# Nanobody variants against a RusA family endodeoxyribonuclease

The target was a bacterial RusA family crossover junction endodeoxyribonuclease.

Target sequence: MIEFTIPGEPTGKARPVVTKTGAFTPKKTVLYENLVKTVYSGEILDGFLEANIKAYYAIPKSKPKNKKELMKQGVIRPDKKPDCDNVAKIILDALNGIAYADDKQVVRLTVEKWYSDKPRVEVVLSSVLGRCVFNDH

Starting nanobody, numbered sequentially along the chain: EVQLVESGGGLVQAGGSLRLSCAASGSIDNVNLVGWYRQAPGKQRVVVASIFLGVKINYSNSVKGRFTISRDNAKNTVYLQMNSLKPEDTAVYYCWLEFVDGTRYWGQGTQVTVSS

Computed backbone of the complex, before any changes:
């Protein structure tokens, strides 16, 4: 089980721009992916994996104090971009070649969106329990 | 566009050594991440070794102390020195590069076969 935290507001994956000469990734996505690679300090993980991602969005400063408190408490949840799938995609794609060979190894994924006064993304990677129950398959 | 060509694979007895090379068709000065992967028949592809930002070097536990990843920017080449080879090291080995702008390239692979 490997836990790590990516500082800063959650960032979503933009699609790579594919050209005849190759594929490239927009600058904002590249910067965030490099941050993910930098903060990952765990071992290389083989086999089937589970990923649990908690994305903590910044509480908007323009909101009334009572709504800000409900956001801190988790009563009001983020209904803004990036969406859960895009948050997962940028993080899991960044970890290719770092934490594992291919994010296809992730067979269970949980993503949650929360507000916090400390914007960040918390990630837990773990081996799937009972990893080869039938996959001796 | 950059093309990668792996070489140096072959048949070797257990306990032997091989040096894999991955030649790039262009400059690798702006390469952010270099890695070697392997895939045995019927198995998932696994990371063998990687270098991030030229300083963060990782090895899979199965190869630590036996394999060494390196790069030579003047030759536009990435290497994997494989010592004390075991039959379980038998696989197709692939190199992979990611440039600082996020552009990614991968090779066609080279076969390594270790006989007992």

Nothing was measured experimentally; all structures and binding effects are computational predictions.

## The surface around target K37 and I98

The R104V variant was predicted to bind about as strongly as the starting design, which served as the initial running best. R104, in the binder's CDR3, had sat near the like charge of target K37. Valine removed that pairing but made no lasting contact of its own, while binder Y37 gained a hydrogen bond to the backbone of target A101. Any repulsion had apparently cost little, and the edit was not kept.

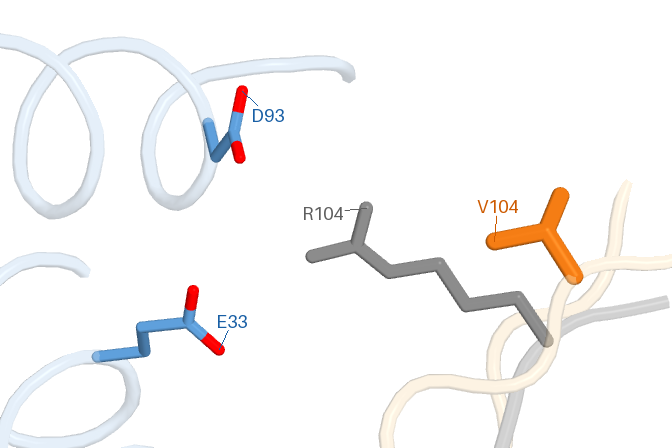
R104V is shown with target E33 and D93, the old side chain in gray, the new one in orange and the target residues in blue. The close-ups each come from a single predicted structure, whose polar contacts are dashed; the text counts only contacts that most of the models share.

With L33W, predicted binding suffered. The leucine in CDR1 had rested against target I98, and with tryptophan in its place the complex could not be modelled reliably. The broad, rigid indole may have been too much for this spot, and L33 stayed.

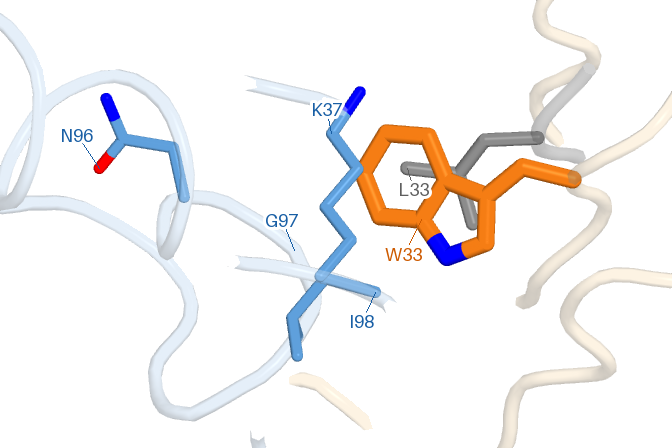
L33W is shown with target K37, N96, G97 and I98.

There was reason to expect that K56R/E98T would weaken binding. In CDR2, K56 had donated hydrogen bonds to the backbone of target K37, T38 and Y40, and in CDR3, E98 had formed a salt bridge with target K37. Arginine keeps the positive charge but changes the shape of the donor group, and threonine cannot form a salt bridge. No dependable binding geometry emerged, so either edit could have been responsible. Both were dropped.

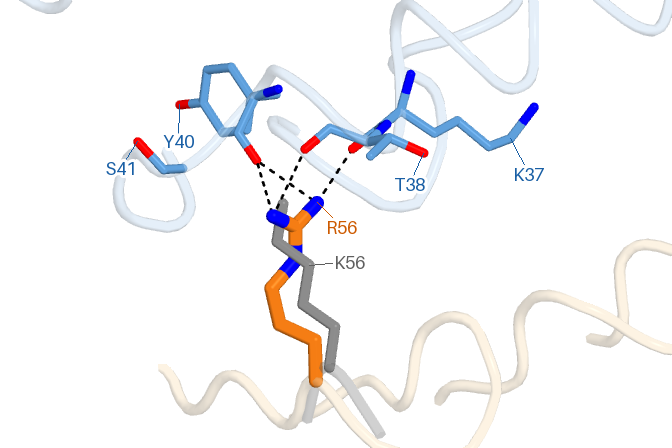
The K56R edit is shown with target K37, T38, Y40 and S41.

In predicted binding, the L33I variant was essentially unchanged. Isoleucine preserved the contact with target I98 and also reached target K37, and the bond from binder Y37 to the target A101 backbone appeared again. An aliphatic side chain of leucine's size evidently fitted, but with no clear advantage, so leucine remained.

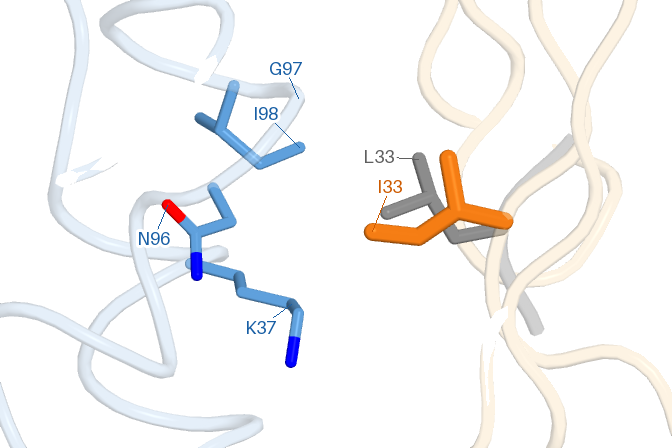
L33I is shown with target K37, N96, G97 and I98.

With L33R/F52L, the binder's modelled hold on the target loosened greatly. L33 had lain against target I98, and the CDR2 ring of F52 against target K37, T38 and I98. The variant could not be placed with any certainty. Bringing a charge to a nonpolar contact and shrinking the ring beside it were both plausible causes, and neither edit was retained.

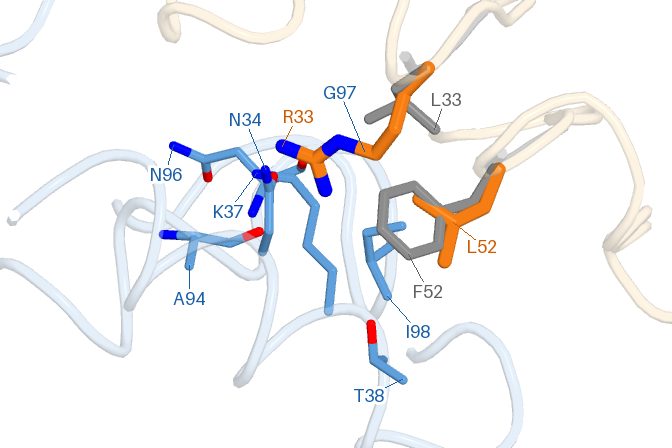
L33R/F52L, laid onto the earlier design's pose, is shown with target N34, K37, T38, G97 and I98.

## CDR1, CDR3 and the target helix from V30 to K37

The N32D variant seemed, by prediction, to bind about as strongly as the running best. The CDR1 asparagine had formed a hydrogen bond with target N34, whereas aspartate only grazed that residue. This suggested that the bond contributed little. N32 was left in place.

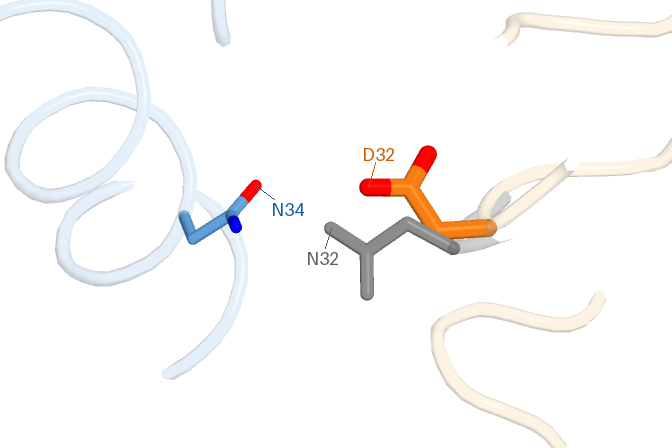
N32D is shown with target N34.

As for Y105S, computed binding was largely unaffected. Neither tyrosine nor serine at this CDR3 position stayed in touch with the target, which probably explains why removing a whole ring mattered so little. The edit was set aside.

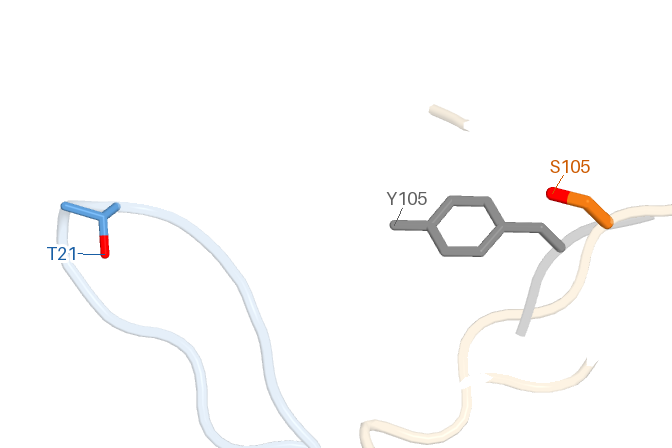
Y105S is shown with target T21.

G102H was expected to make binding stronger. The CDR3 glycine, having no side chain, had only brushed target V30. Histidine lay against target V30 and E33 and formed hydrogen bonds with target E33 and N34, while binder Y37 bonded to the target A101 backbone. A ring that offers both a flat face and polar nitrogens seemed well suited to this partly polar helix surface. The variant became the running best.

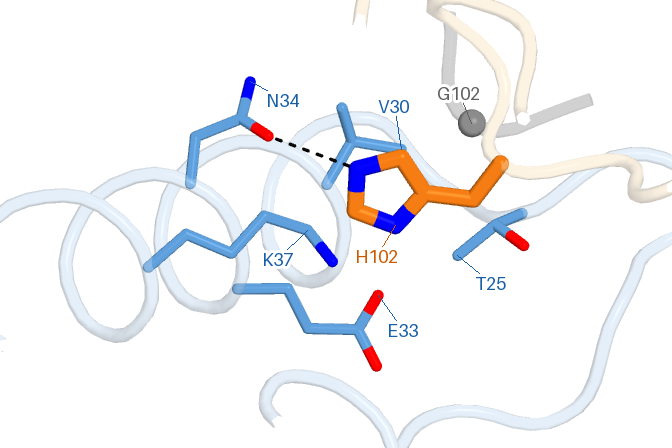
G102H is shown with target T25, V30, E33, N34 and K37.

Binding-wise, V100S/H102G was predicted to be about level with the new running best. Serine at binder position 100 skimmed target V30, as valine had. The return to glycine gave up the histidine's contacts with target E33 and N34, and binder N32 lost its bond to target N34 too. The contacts did not explain why these losses cost so little, which left some doubt about the size of the histidine's benefit. V100 and H102 stayed.

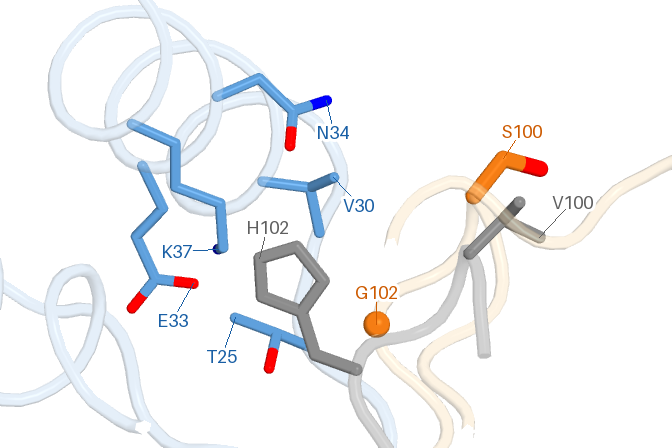
V100S/H102G is shown with target T25, V30, E33, N34 and K37.

## CDR2 and the neighbouring loops

With N32S/K56Y, the predicted grip on the target slackened sharply, and no reliable arrangement of the complex was found. Binder N32 had bonded to target N34, and binder K56 to the backbone of target K37, T38 and Y40. Tyrosine cannot reproduce the way a flexible lysine presents its ammonium group to several carbonyls. Since N32D had been tolerated, K56Y was the likelier cause, though it was not tested alone. The pair was discarded.

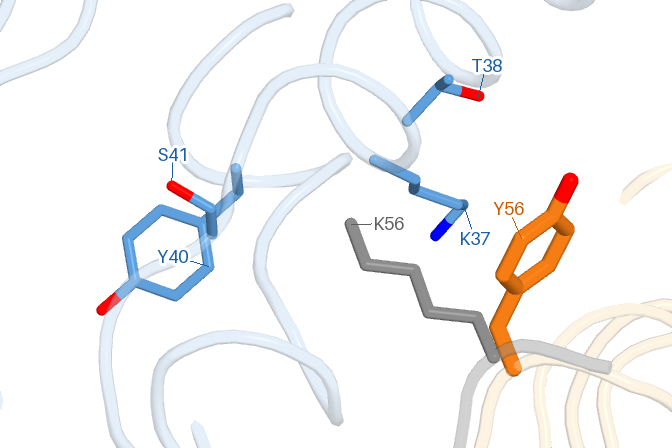
The K56Y edit, with the variant laid onto the earlier design's pose, is shown with target K37, T38, Y40 and S41.

The D101I variant appeared in the calculations to bind less strongly than the running best. The CDR3 aspartate had made only glancing contact with target T25 and V30, and isoleucine made none that persisted. Elsewhere, binder L33 and S50 engaged target G97, and binder K56 settled against target T38. However, binder Y37 lost its bond to target A101, and binder V47 lost touch with target G97 and Y100. The aspartate may have helped to set the loop's shape, but these mixed changes gave no clear explanation. D101 was retained.

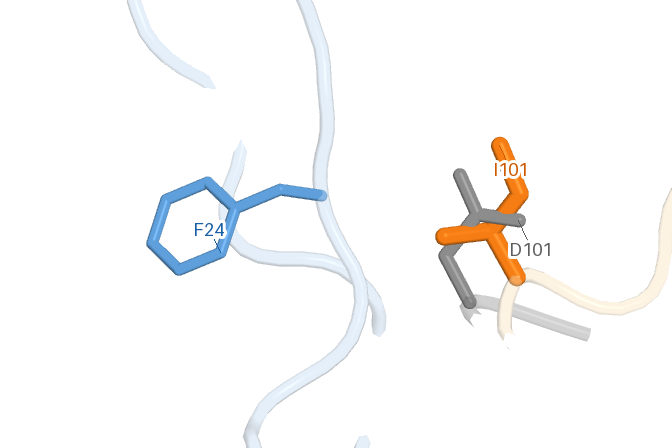
D101I is shown with target F24.

In the case of F52Y/K56V, predicted binding suffered severely. Binder F52 had nestled against target N34, K37 and I98, where a hydroxyl group would need both room and a polar partner. Valine, short and nonpolar, could not replace the bonds from binder K56 to the target backbone. The complex could not be modelled dependably and the two effects could not be separated, so both edits were dropped.

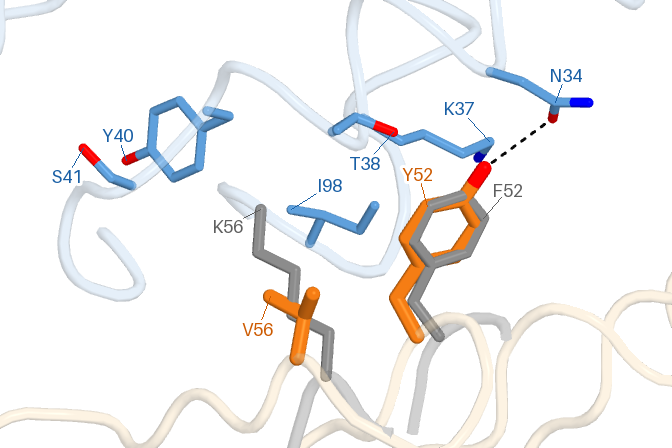
F52Y/K56V is shown with target N34, K37, T38, Y40 and I98.

The calculations gave reason to expect weaker binding from L33Y/H102L. Tyrosine at binder position 33 still met target I98. Leucine at 102 still covered target V30 and E33, but could not form the histidine's hydrogen bonds. In the framework, binder Y37 gained contact with target G97, while binder V47 lost target Y100. The missing bonds might have mattered, as might the bulk at 33, which recalled the earlier tryptophan. Neither edit was carried forward.

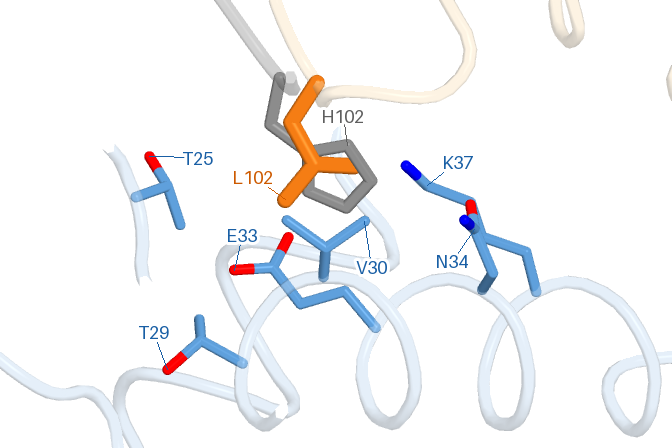
The H102L edit is shown with target V30, E33, N34 and K37.

In modelled binding, the F52N/D101N variant was badly impaired, and its position on the target was uncertain. A small polar amide replaced the ring that had lain against target N34, K37 and I98, while the other edit neutralized an aspartate that had scarcely reached target T25 and V30. Loss of the ring seemed the likelier cause, although D101I had shown that position 101 could also matter. The running best stood.

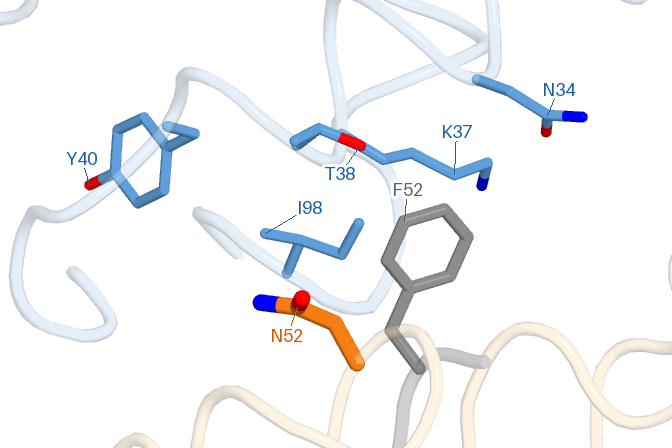
The F52N edit is shown with target N34, K37, T38, Y40 and I98.

## From target I44 across to V30

With N58F/H102K, the binder's predicted hold on the target tightened. N58, in CDR2, had touched only target I44, whereas phenylalanine spread across the hydrophobic patch of target Y40, I44 and I98. Lysine at 102 traded the histidine's contacts for a salt bridge with target E33, although it also came near the like charge of target K37.

The surrounding contacts shifted as well. Binder L33 met target G97, binder S50 bonded to that glycine's backbone, and binder Y59 formed a backbone-to-backbone hydrogen bond with target I44. Binder Y37 and V47 gave up target A101 and Y100, respectively. Both new side chains suited their surroundings, so neither could be credited alone, and they entered the running best together.

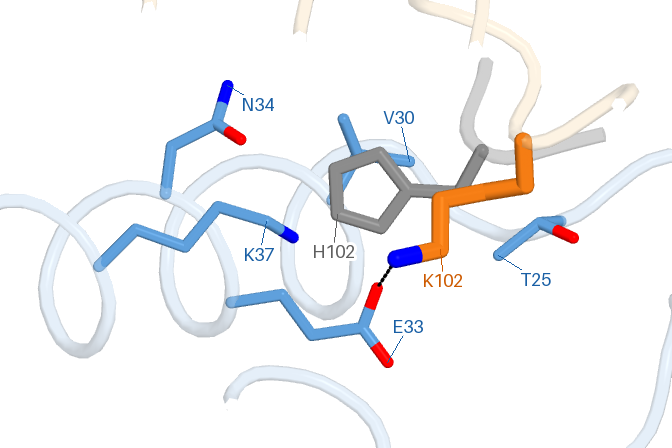
The H102K edit is shown with target V30, E33, N34 and K37.

The I28T variant was predicted to bind more strongly than that running best. Neither isoleucine nor threonine at this CDR1 position made lasting contact with the target, so the contacts did not account for the gain. An indirect effect on the loop was possible. T28 was carried forward.

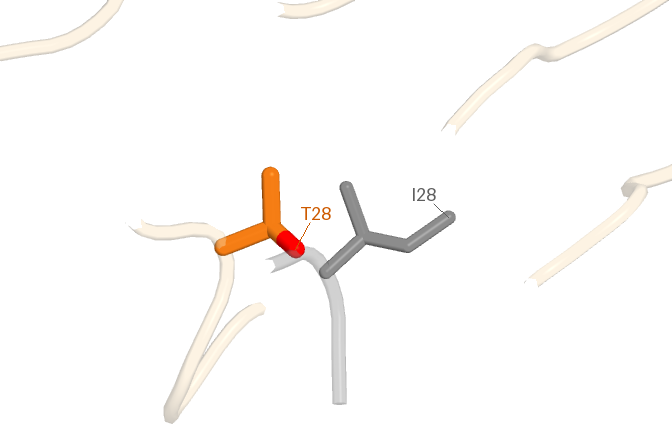
I28T is shown with no target residue close enough to be drawn.

When it came to F52I, computed binding suffered heavily. The ring had covered target N34, K37 and T38, while isoleucine met target K37 and I98. Binder Y37 and V47 picked up contacts with target G97, and binder Y37 bonded again to target A101. Yet binder L33 lost target G97, and both binder F58 and Y59 lost target I44. This single edit suggested that hydrophobicity was not enough, and that the shape of phenylalanine helped to seat the rest of CDR2. F52 stayed.

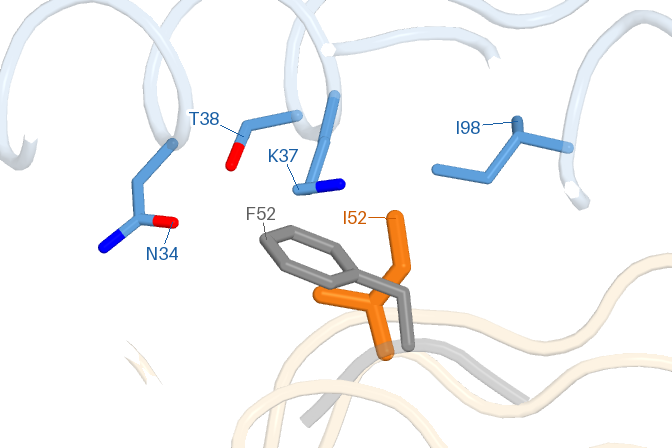
F52I is shown with target N34, K37, T38 and I98.

There was reason to expect stronger binding from I57K/V100I. Binder position 57, in CDR2, made no sustained target contact as either isoleucine or lysine. At position 100, valine had only grazed target V30, and the slightly longer isoleucine fitted against it. That nonpolar contact was a plausible source of the gain, though an indirect contribution from K57 could not be excluded. Both edits were kept.

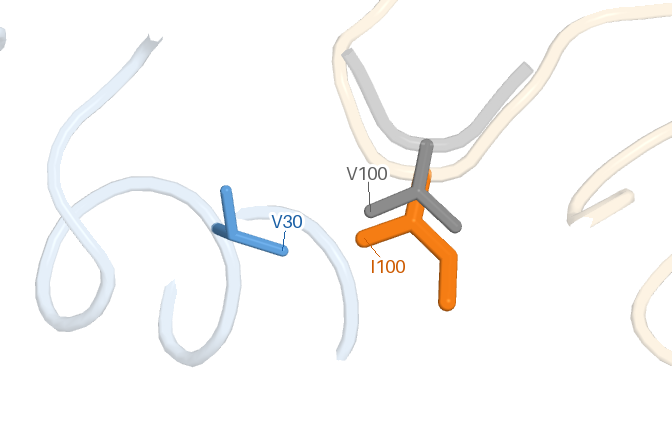
The V100I edit is shown with target V30.

## The interface as a whole

The best design overall differed from the start by I28T/I57K/N58F/V100I/G102K. It was predicted to bind far more strongly, with an interface modelled at high confidence.

Final sequence: EVQLVESGGGLVQAGGSLRLSCAASGSTDNVNLVGWYRQAPGKQRVVVASIFLGVKKFYSNSVKGRFTISRDNAKNTVYLQMNSLKPEDTAVYYCWLEFIDKTRYWGQGTQVTVSS

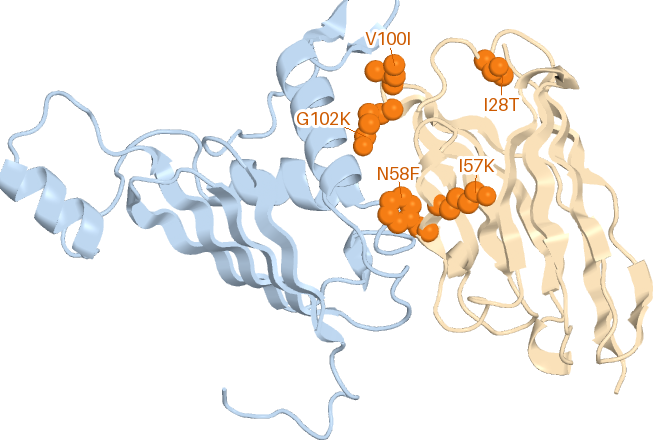
The whole final complex is shown with the target in pale blue, the binder in pale orange and the side chains that differ from the start as orange spheres.

The predictions favored a binder anchored by CDR2. Phenylalanine at binder position 52, against target N34, K37 and T38, was the best-supported requirement. Lysine at 56 supplied hydrogen bonds to the backbone of target T38 and Y40, and every variant lacking it fared worse, although each carried a second edit. Phenylalanine at 58, introduced alongside K102, matched the patch of target Y40, I44 and I98.

Near target G97 and I98, the models preferred a medium-sized aliphatic residue, leucine or isoleucine, at binder position 33. Binder S50 and W96 also met target G97, and binder V46, V47, Y59 and N61 lined the target loop from E43 to D46, but none of these was varied.

Along the target helix, the predictions leaned toward a nonpolar side chain at binder position 100 long enough to reach target V30, and a polar or positive one at 102 able to engage target E33. In the final model, binder K102 also bonded to the backbone of target D93. Binder T28 and K57 belonged to the favored sequence without any direct contact to explain them, while the edits tried alone at 32, 104 and 105 made little difference.

The predictions argued against replacing binder F52, even with another hydrophobic residue, and against isoleucine at 101 or tryptophan at 33. Less certainly, they also disfavored tyrosine or arginine at 33 and giving up the lysine at 56.